# Fitting a nanobody to a mixed greasy and acidic surface

The target is a DUF6968 domain-containing protein from Asticcacaulis, possibly a single domain of it. The binder is a nanobody, a single antibody domain that makes contact mostly through three loops, CDR1, CDR2 and CDR3. These are in silico predictions: structures and outcomes alike are computed from a model's view of the interface, and none is measured.

The site poses three chemical problems at once. Target helices present a greasy patch (Leu71, Met75, Met78, Leu82) that rewards close packing. Beside it sit two acids, Asp85 and Glu86, which favor positive charge. A target strand, Gln58 to His61, offers backbone groups that want hydrogen-bonding partners.

Target sequence: MARGPMNTVVVRERLYAAYPGQTPFEVIVEIGTPYAFEGGDSEWVCPVSIPALNYTDQQVHGGSALQALCLALCMVRMHLTLVRDEGGRLSYTANGEDDYDIVSSFGLSDVSQNTN

Starting binder sequence: QVQLVQSGGGLVQAGGSLRLSCAASVRDAIIKIMGWYRQAPGKQRELVADILGETFKNYADSGKGRFTISRDNAKNTVYLQMNRLKPEDTAVYYCHAIYVSEKLRRAWGQGTQVTVSS

Modelled complex:
Amino acid sequence: MARGPMNTVVVRERLYAAYPGQTPFEVIVEIGTPYAFEGGDSEWVCPVSIPALNYTDQQVHGGSALQALCLALCMVRMHLTLVRDEGGRLSYTANGEDDYDIVSSFGLSDVSQNTN
Amino acid sequence: QVQLVQSGGGLVQAGGSLRLSCAASVRDAIIKIMGWYRQAPGKQRELVADILGETFKNYADSGKGRFTISRDNAKNTVYLQMNRLKPEDTAVYYCHAIYVSEKLRRAWGQGTQVTVSS
């Protein structure tokens, strides 16, 4: 997806990933504004791009703007989780000192079950 | 564990169509996403399309409006219908799955050549 005006990008997040024995690399996550897909009835599209993870210029389809956005977030979460599960480490900084916590960042904890 | 076996592919003239198939053999795992990557000579492997469950589809811009992904969960099989093929679609196409066992893992198919002649 070609980058449009600034109001077409909802999220731009800079993270860093590092695999054992490798130099940390920048992971840019971009999510665009959901839009109505003219090529299909009642379809919405949410653009997603994570070039460092070979998930570039993707169009995530859903039945509504909300659903397309939620599914786009699900795809981002899954690809970041793959980094960790394949042995990588995610952080907010290039030196790796501020760990990026996928679970809390995507609000996946049930507040009613977190009594600590 | 997930093993992916591909079928389909081959040589087709520009403007033609092909359908790729990929069947999963699953043991002690739950497949979350199935999809297709492709790799042209001298290029990095790129995602073409994937599908979550049977319903939620994602497509790369390069195949938008021409490619359709579908999945039959009862057969653990994913399909890629490629229409109005162009020479730039020439690549090795790889089936891909993201699945859960004790953690998220990937599986890849063996690859199939798609060649589009002008």

Numbering runs sequentially along each chain, so it may differ from standard antibody schemes. In the starting model, CDR1 and CDR3 cover the greasy patch, binder Arg106 forms a salt bridge with target Glu86, and CDR2 runs along the target strand. Each design below is compared with the template, meaning the best design so far.

## Ile33Thr

With Ile33Thr, the binder is predicted to hold the target far more firmly. Position 33 lies in CDR1, where Ile33 rests against target Met75 and Met78. Thr33 touches the same two methionines, and nearby binder Leu52 now reaches Met75 as well. The smaller threonine may let the neighboring loop settle closer. Thr33 is carried forward in the new template.

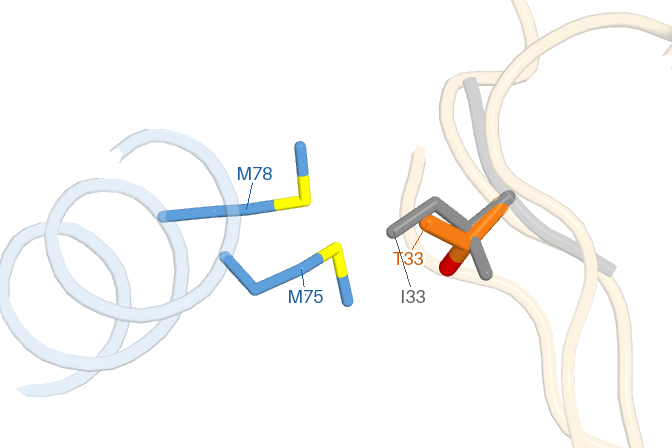
Ile33Thr beside target Met75 and Met78, with the old side chain in gray, the new one in orange and the target's residues in blue. In every panel, a dashed line is a polar contact in that particular model; the text counts only contacts that most of the models share.

## Thr33Val and Val100Thr

For the variant Thr33Val with Val100Thr, predicted target affinity is far lower than the template's. Val33 still touches target Met75 and Met78, and CDR3 position 100 has no steady target contact before or after. The visible losses are elsewhere: binder Asn58 gives up its hydrogen bonds to target Gln58 and to the backbone of target Gln59, and binder Asp61 loses its packing against target Asp57. Valine is close to threonine in size but lacks its hydroxyl, so polarity at 33 may matter, though the pair cannot settle it. The template stays as it was.

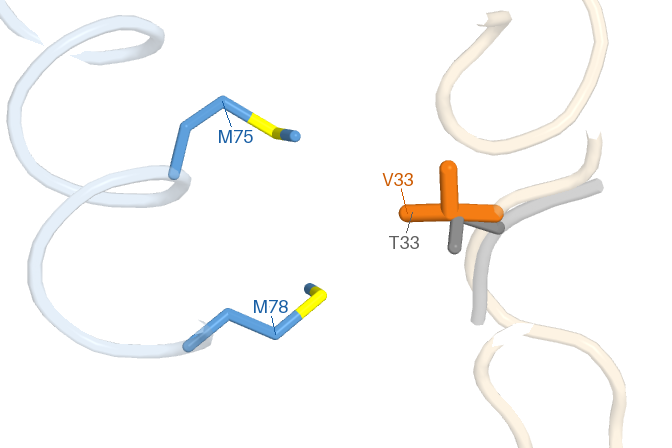
Thr33Val beside target Met75 and Met78.

## Asn58Ala

The Asn58Ala variant, set against the template, is predicted to be a roughly equivalent binder of the target. In CDR2, the Asn58 side chain hydrogen-bonds to target Gln58 and to the backbone of target Gln59. Ala58 can do neither and rests on target Val60 instead. The lost polar contacts may simply be worth little here, since asparagine must also give up water to make them. The template keeps Asn58.

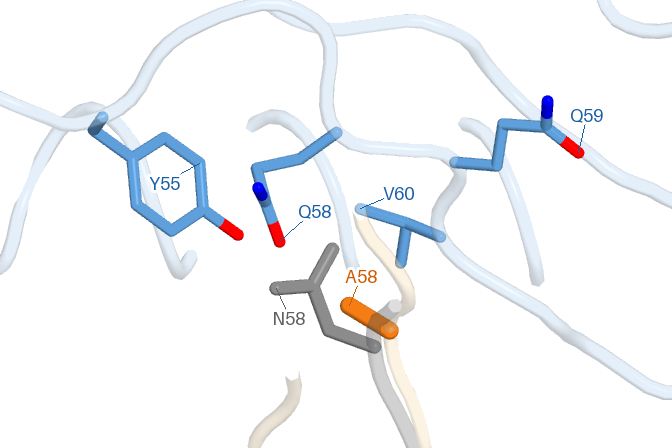
Asn58Ala near target Tyr55, Gln58, Gln59 and Val60.

## Ile30Thr and Asp50His

With Ile30Thr and Asp50His, the binder is predicted to hold the target less firmly. Position 30, in CDR1, has no steady target contact with either residue. Position 50, in CDR2, changes more: Asp50 only grazes target Met75, whereas His50 packs against it and hydrogen-bonds to target Tyr55. The added contacts do not explain the decline, and the two mutations cannot be separated. Neither is kept.

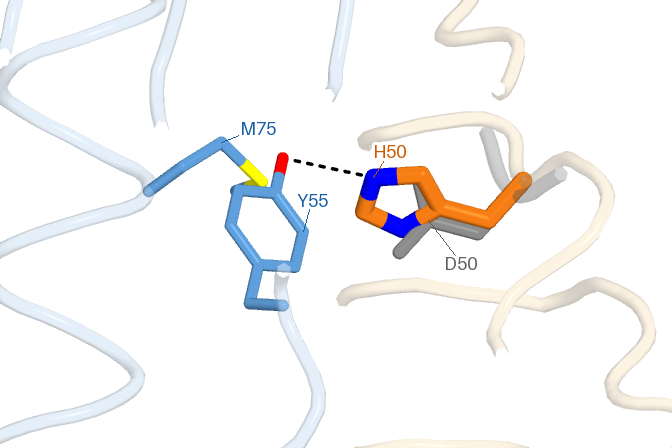
Asp50His near target Tyr55 and Met75.

## Asp50Tyr and Ile98Leu

For the variant Asp50Tyr with Ile98Leu, predicted target affinity is far lower than the template's. Tyr50 gains a hydrogen bond to target Tyr55 and packs on it and on Met75. In CDR3, Ile98 touches target Met78 and Leu82, but Leu98 keeps only Leu82. Meanwhile, binder Lys57 loses its backbone-to-backbone hydrogen bond with target His61, and Asn58 trades its old hydrogen bonds for one to the His61 backbone. The bulk of Tyr50 may push CDR2 off its register on the strand, but Leu98 could share the blame. The template is unchanged.

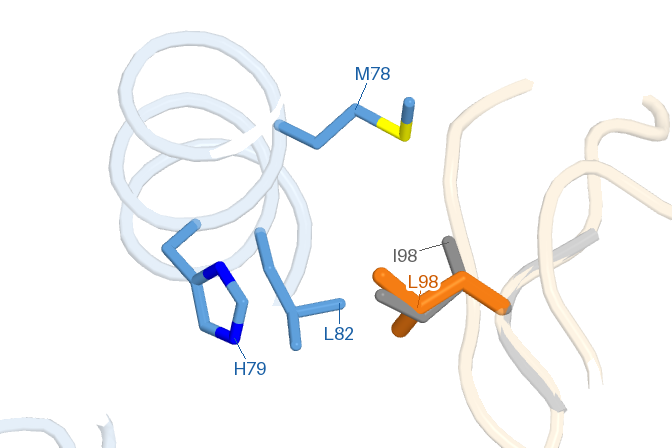
Ile98Leu near target Met78, His79 and Leu82.

## Arg106Gly

The Arg106Gly variant, set against the template, is predicted to be a far weaker binder of the target. Arg106, in CDR3, lies against target Leu82 and forms a salt bridge with target Glu86. Glycine has no side chain to do either, and the model cannot place this variant reliably. Losing the positive charge beside an acid is the likely reason, and here no second mutation clouds the reading. Arg106 stays.

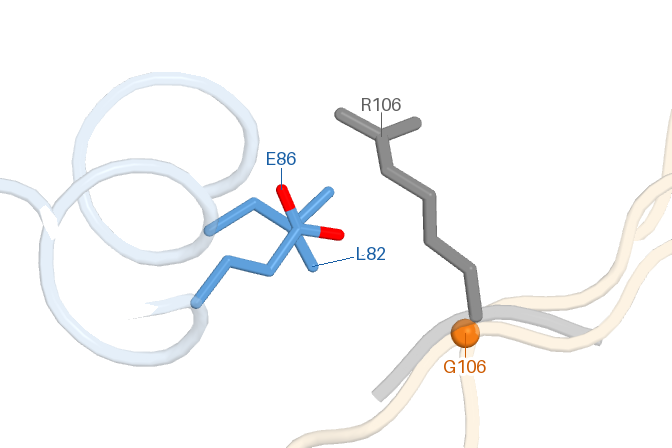
Arg106Gly near target Leu82 and Glu86, laid onto the earlier design's pose.

## Tyr59Phe and Arg106Thr

With Tyr59Phe and Arg106Thr, the binder is predicted to hold the target far less firmly. Position 59, in CDR2, pairs with target Gln59 backbone to backbone, and Phe59 keeps that bond. Thr106 still touches target Leu82 but loses the salt bridge with Glu86. Binder Leu52 also drops its contact with target Met75, while Asn58 gains a hydrogen bond to target Tyr55. The missing charge at 106 is a plausible cause, though a contribution from Phe59 cannot be excluded. The template holds.

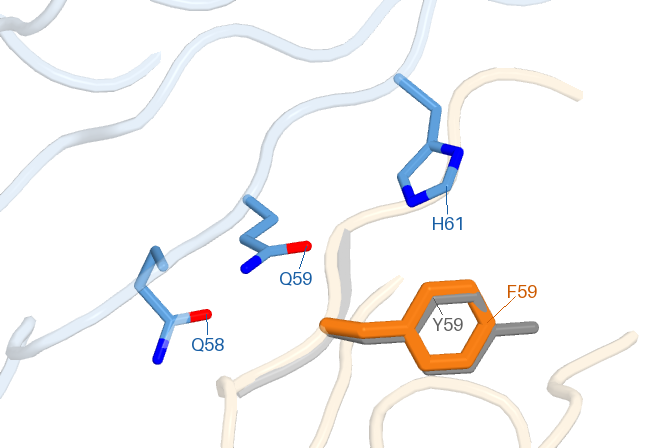
Tyr59Phe near target Gln58, Gln59 and His61.

## Ile98Val

For the variant Ile98Val, predicted target affinity is about the same as the template's. Val98 is slightly smaller than Ile98 but still covers target Met78 and Leu82. Around it, binder Lys32 loses contact with target Met78, and Asn58 exchanges its hydrogen bond to the Gln59 backbone for one to target Tyr55. Keeping a compact greasy side chain over the patch probably accounts for the steady result. The template retains Ile98.

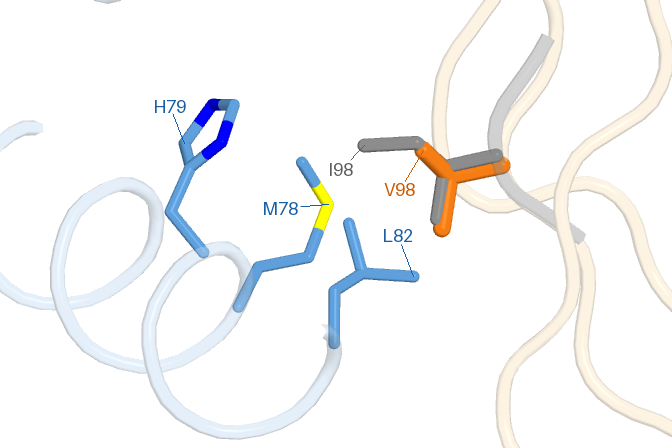
Ile98Val near target Met78, His79 and Leu82.

## Phe56Gly and Asn58Asp

The variant with Phe56Gly and Asn58Asp, set against the template, is predicted to be a stronger binder of the target. Both positions are in CDR2. Phe56 packs on target Gln67 and Leu71, and Gly56 merely grazes Leu71 and His61. Asp58 gives up Asn58's hydrogen bonds to target Gln58 and the Gln59 backbone, gains one to target Tyr55, and touches Tyr55, Gln58 and Val60. Binder Lys64 also reaches target Gln59. The new polar contact with Tyr55 may help, but the pair shares the credit. Both mutations enter the template.

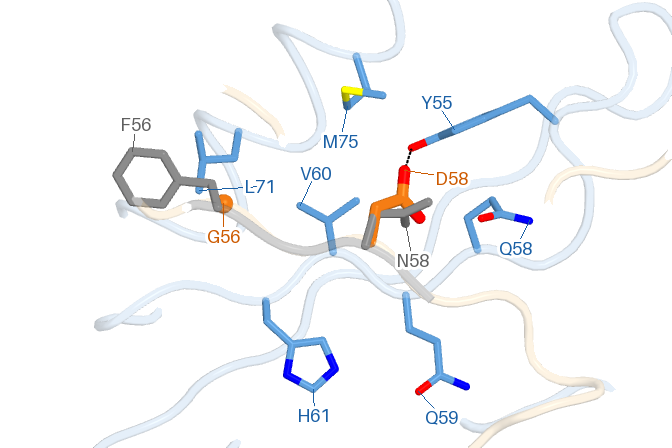
Phe56Gly and Asn58Asp near target Tyr55, Gln58, Val60, His61 and Leu71.

## Tyr59Trp and Arg106Thr

With Tyr59Trp and Arg106Thr, the binder is predicted to hold the target far less firmly. In the template, Tyr59 packs on target His61 as well as making its backbone bond to Gln59, while Arg106 keeps its salt bridge with Glu86. The model offers no trustworthy placement for the variant, so its new contacts cannot be read. Losing the charge at 106 again fits the result, with the larger Trp59 as a possible second cause. Neither mutation is kept.

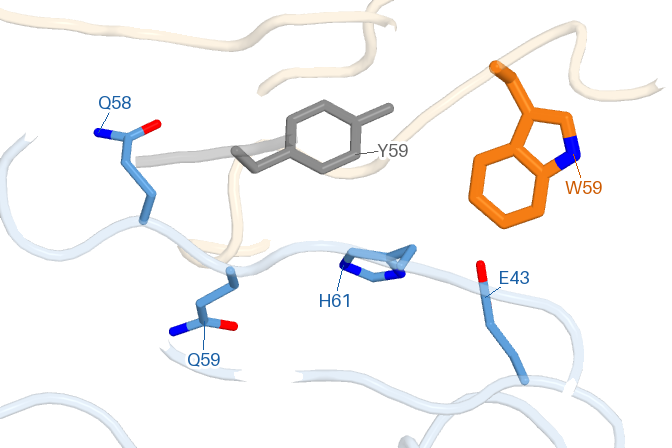
Tyr59Trp near target Glu43, Gln58, Gln59 and His61, laid onto the earlier design's pose.

## Ile98Met

For the variant Ile98Met, predicted target affinity is about the same as the template's. Met98 covers target Met78 and Leu82 as Ile98 does, and its longer chain also touches target His79. In exchange, binder Thr33 loses its contact with Met78. Another greasy side chain seems able to fill this spot, with the gain and the loss perhaps canceling. Ile98 remains in the template.

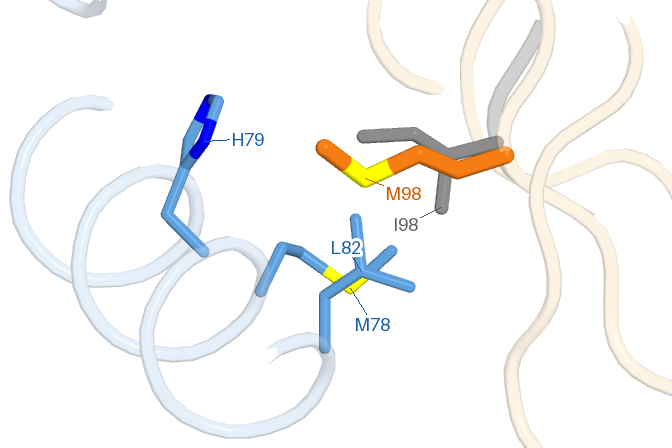
Ile98Met near target Met78, His79 and Leu82.

## Leu52Tyr and Thr55Asp

The variant with Leu52Tyr and Thr55Asp, set against the template, is predicted to be a stronger binder of the target. In CDR2, Leu52 packs on target Met75, and Tyr52 covers both Met75 and Leu71. Thr55 only grazes target His61 and Gln67, and Asp55 does no more than graze His61. The broader aromatic surface of Tyr52 is the more visible change, but no single-mutation variant separates it from Asp55. Both join the template.

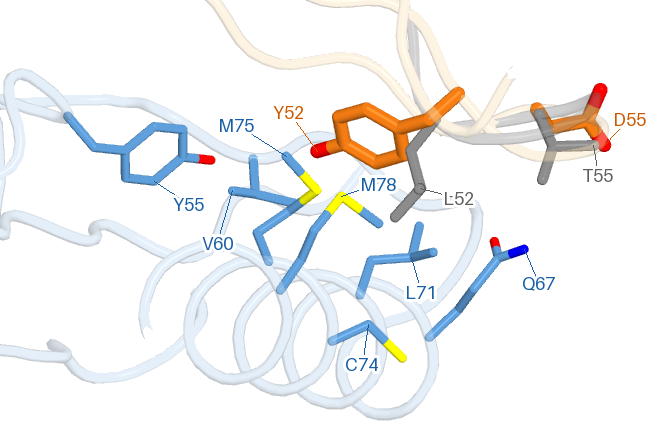
Leu52Tyr and Thr55Asp near target Leu71, Met75, Val60 and Gln67.

## Asp58Pro and Ile98Asn

With Asp58Pro and Ile98Asn, the binder is predicted to hold the target far less firmly. The template's Asp58 hydrogen-bonds to target Tyr55, and its Ile98 packs on target Met78 and Leu82. The variant has no dependable modelled pose, so its own contacts are unknown. Proline cannot make Asp58's side-chain hydrogen bond, and asparagine is a polar residue facing a greasy patch. Either could be at fault, and the template is unchanged.

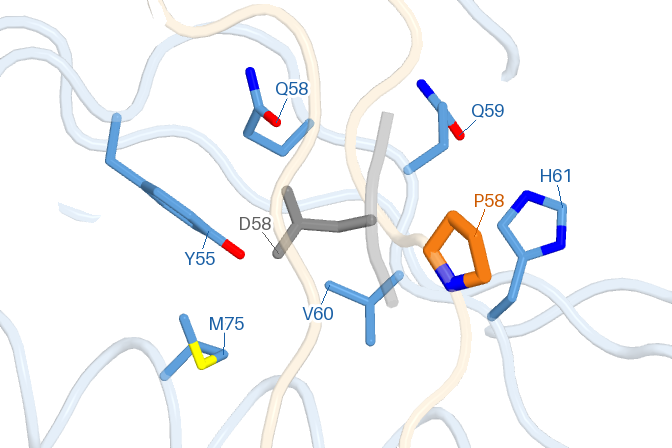
Asp58Pro near target Tyr55, Gln58, Gln59 and Val60, laid onto the earlier design's pose.

## Gly56Arg

For the variant Gly56Arg, predicted target affinity is far lower than the template's. Arg56 makes contacts that Gly56 cannot: a hydrogen bond to target Gln67 and packing on Leu71. Yet binder Lys57 loses its backbone bond with target His61, Asp58 swaps its hydrogen bond to Tyr55 for one to the His61 backbone, and Thr33 leaves Met75. The large side chain probably disturbs its neighbors more than its own contacts repay. Gly56 stays.

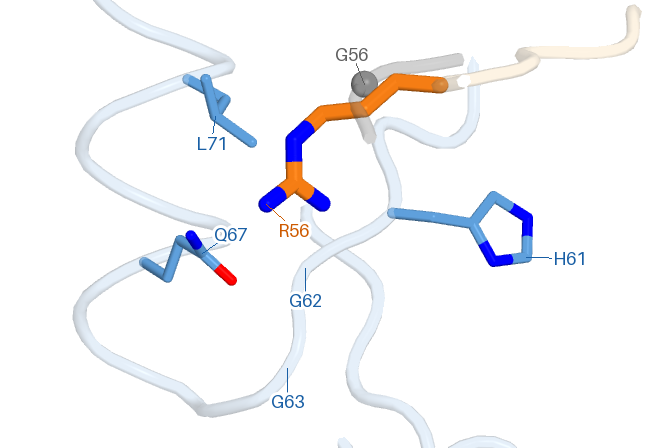
Gly56Arg near target His61, Gln67 and Leu71.

## Tyr52Trp and Lys57Tyr

The variant with Tyr52Trp and Lys57Tyr, set against the template, is predicted to be a weaker binder of the target. Trp52 keeps Tyr52's contacts with target Leu71 and Met75 and adds Val60. Tyr57 keeps Lys57's backbone bond with target His61, packs on that residue and hydrogen-bonds to target Glu43. Contacts increase, so they do not explain the decline, and neither mutation can be singled out. The template keeps Tyr52 and Lys57.

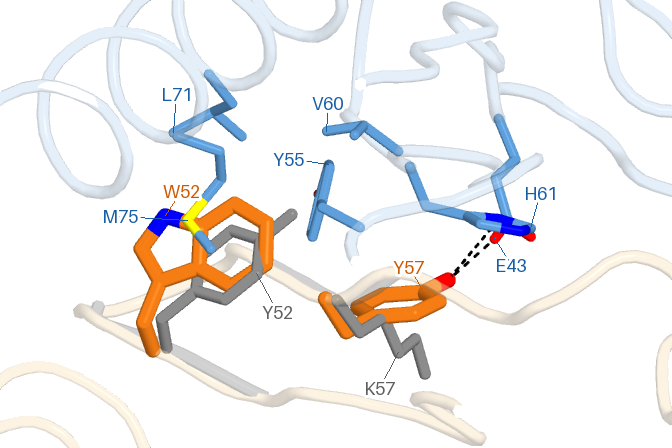
Tyr52Trp and Lys57Tyr near target Glu43, Val60, His61, Leu71 and Met75.

## Leu104Glu

With Leu104Glu, the binder is predicted to hold the target far less firmly. Leu104, in CDR3, packs on target Thr81, Leu82 and Asp85, and its backbone hydrogen-bonds to Asp85. Glu104 keeps the backbone bond but loses Leu82. It also sets a negative charge beside the acidic Asp85, where repulsion is a likely cost. Leu104 is retained.

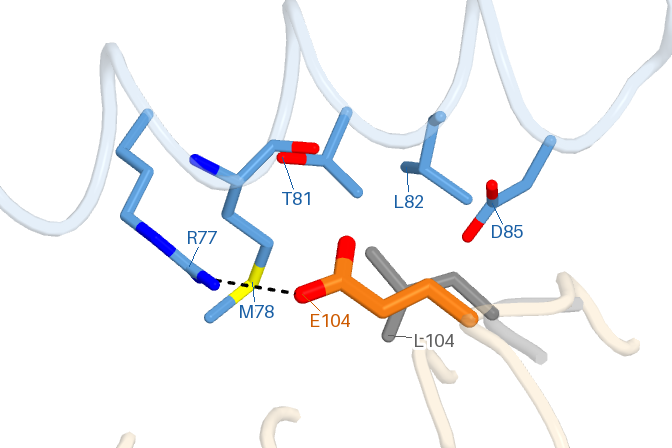
Leu104Glu near target Thr81, Leu82 and Asp85.

## Asp50Glu and Leu104Phe

For the variant Asp50Glu with Leu104Phe, predicted target affinity is far lower than the template's. Glu50, like Asp50, makes only slight contact with the target. Phe104 keeps all of Leu104's contacts and adds target Met78. However, binder Lys32 loses Met78, and Asp61 no longer packs on target Asp57. The bulkier Phe104 may crowd Lys32 away, but Glu50 remains a possible contributor. Neither is adopted.

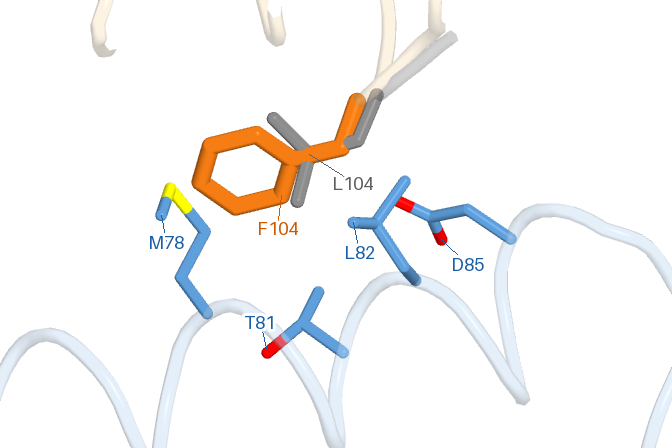
Leu104Phe near target Met78, Thr81, Leu82 and Asp85.

## Ile98Thr and Arg106Lys

The variant with Ile98Thr and Arg106Lys, set against the template, is predicted to be a far weaker binder of the target. The template's Ile98 covers target Met78 and Leu82, and its Arg106 touches Leu82 and pairs with Glu86. No reliable pose exists for the variant. Lysine keeps the positive charge, so charge alone does not rescue this pair. Thr98 is less greasy than isoleucine, which may contribute. The template is unchanged.

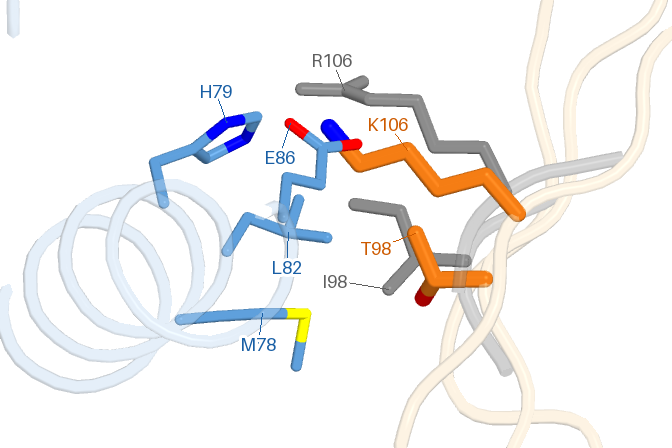
Ile98Thr and Arg106Lys near target Met78, Leu82 and Glu86, laid onto the earlier design's pose.

## Tyr52Phe and Leu104Ile

With Tyr52Phe and Leu104Ile, the binder is predicted to hold the target far less firmly. Phe52 still packs on target Leu71 and Met75. Ile104 still covers Thr81, Leu82 and Asp85 and keeps its backbone bond to Asp85. Binder Leu47 even gains a backbone hydrogen bond to target Gln58. The contacts give no explanation for so large a drop, and the two mutations cannot be told apart. Neither is kept.

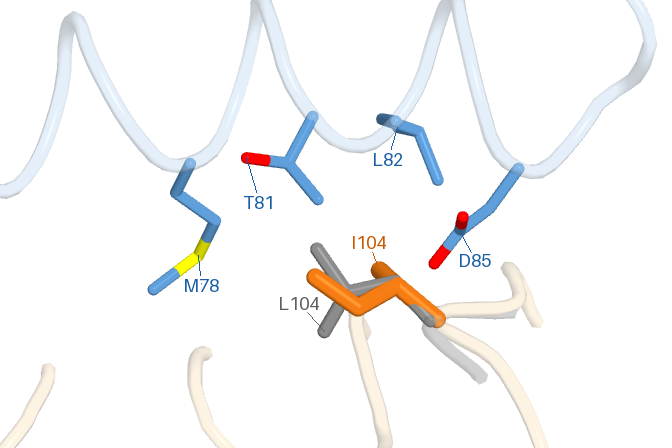
Leu104Ile near target Met78, Thr81, Leu82 and Asp85.

## The best design

The best design is the template set by Leu52Tyr and Thr55Asp, which also carries Ile33Thr, Phe56Gly and Asn58Asp. It is predicted to bind far more strongly than the starting nanobody, and its modelled interface is confident.

Best binder sequence: QVQLVQSGGGLVQAGGSLRLSCAASVRDAIIKTMGWYRQAPGKQRELVADIYGEDGKDYADSGKGRFTISRDNAKNTVYLQMNRLKPEDTAVYYCHAIYVSEKLRRAWGQGTQVTVSS

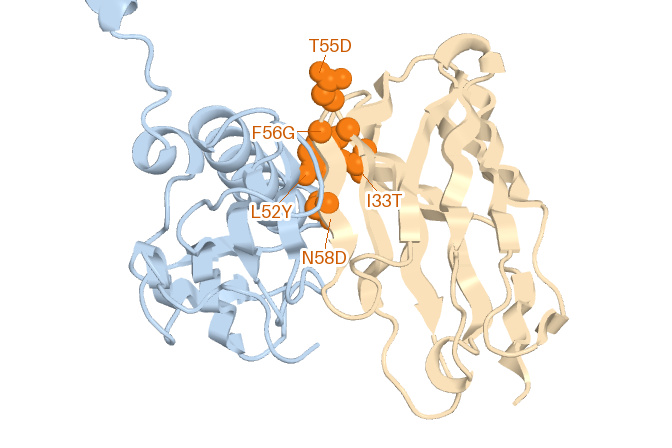
The whole final complex, with the target in pale blue, the binder in pale orange and the side chains that differ from the start as orange spheres.

## What this target wants from a binder

The predictions favor a greasy center. At binder position 98, Ile, Val and Met perform about equally over target Met78 and Leu82. Leu, Asn and Thr appear only in much weaker pairs, so their own effects are uncertain. Position 104 favors Leu: Glu fails by itself beside target Asp85, while Phe and Ile do poorly in company with other mutations.

At 106, the predictions favor Arg, which meets target Glu86. Gly alone is costly, and Thr and Lys occur only in weaker pairs. Nearby, binder Lys103 also suits the acidic edge, reaching the backbone of target Asp85, though it is never varied.

CDR2 should lie cleanly along the target strand. Binder residues 57 and 59 pair through their backbones with target His61 and Gln59. Gly at 56 is favored over Arg, whose bulk comes with the loss of one of those bonds. Asp at 58 reaches target Tyr55, but its benefit is known only together with Gly56. Tyr at 52 covers target Leu71 and Met75, and its benefit is likewise tied to Asp55. At 33, small, polar Thr is clearly favored over Ile.

Finally, the predictions advise against chasing contacts for their own sake. Replacements at Asp50 often add contacts, yet every design containing one is weaker, always with a second mutation present. What seems to pay is a side chain that suits its patch and leaves its neighbors in place.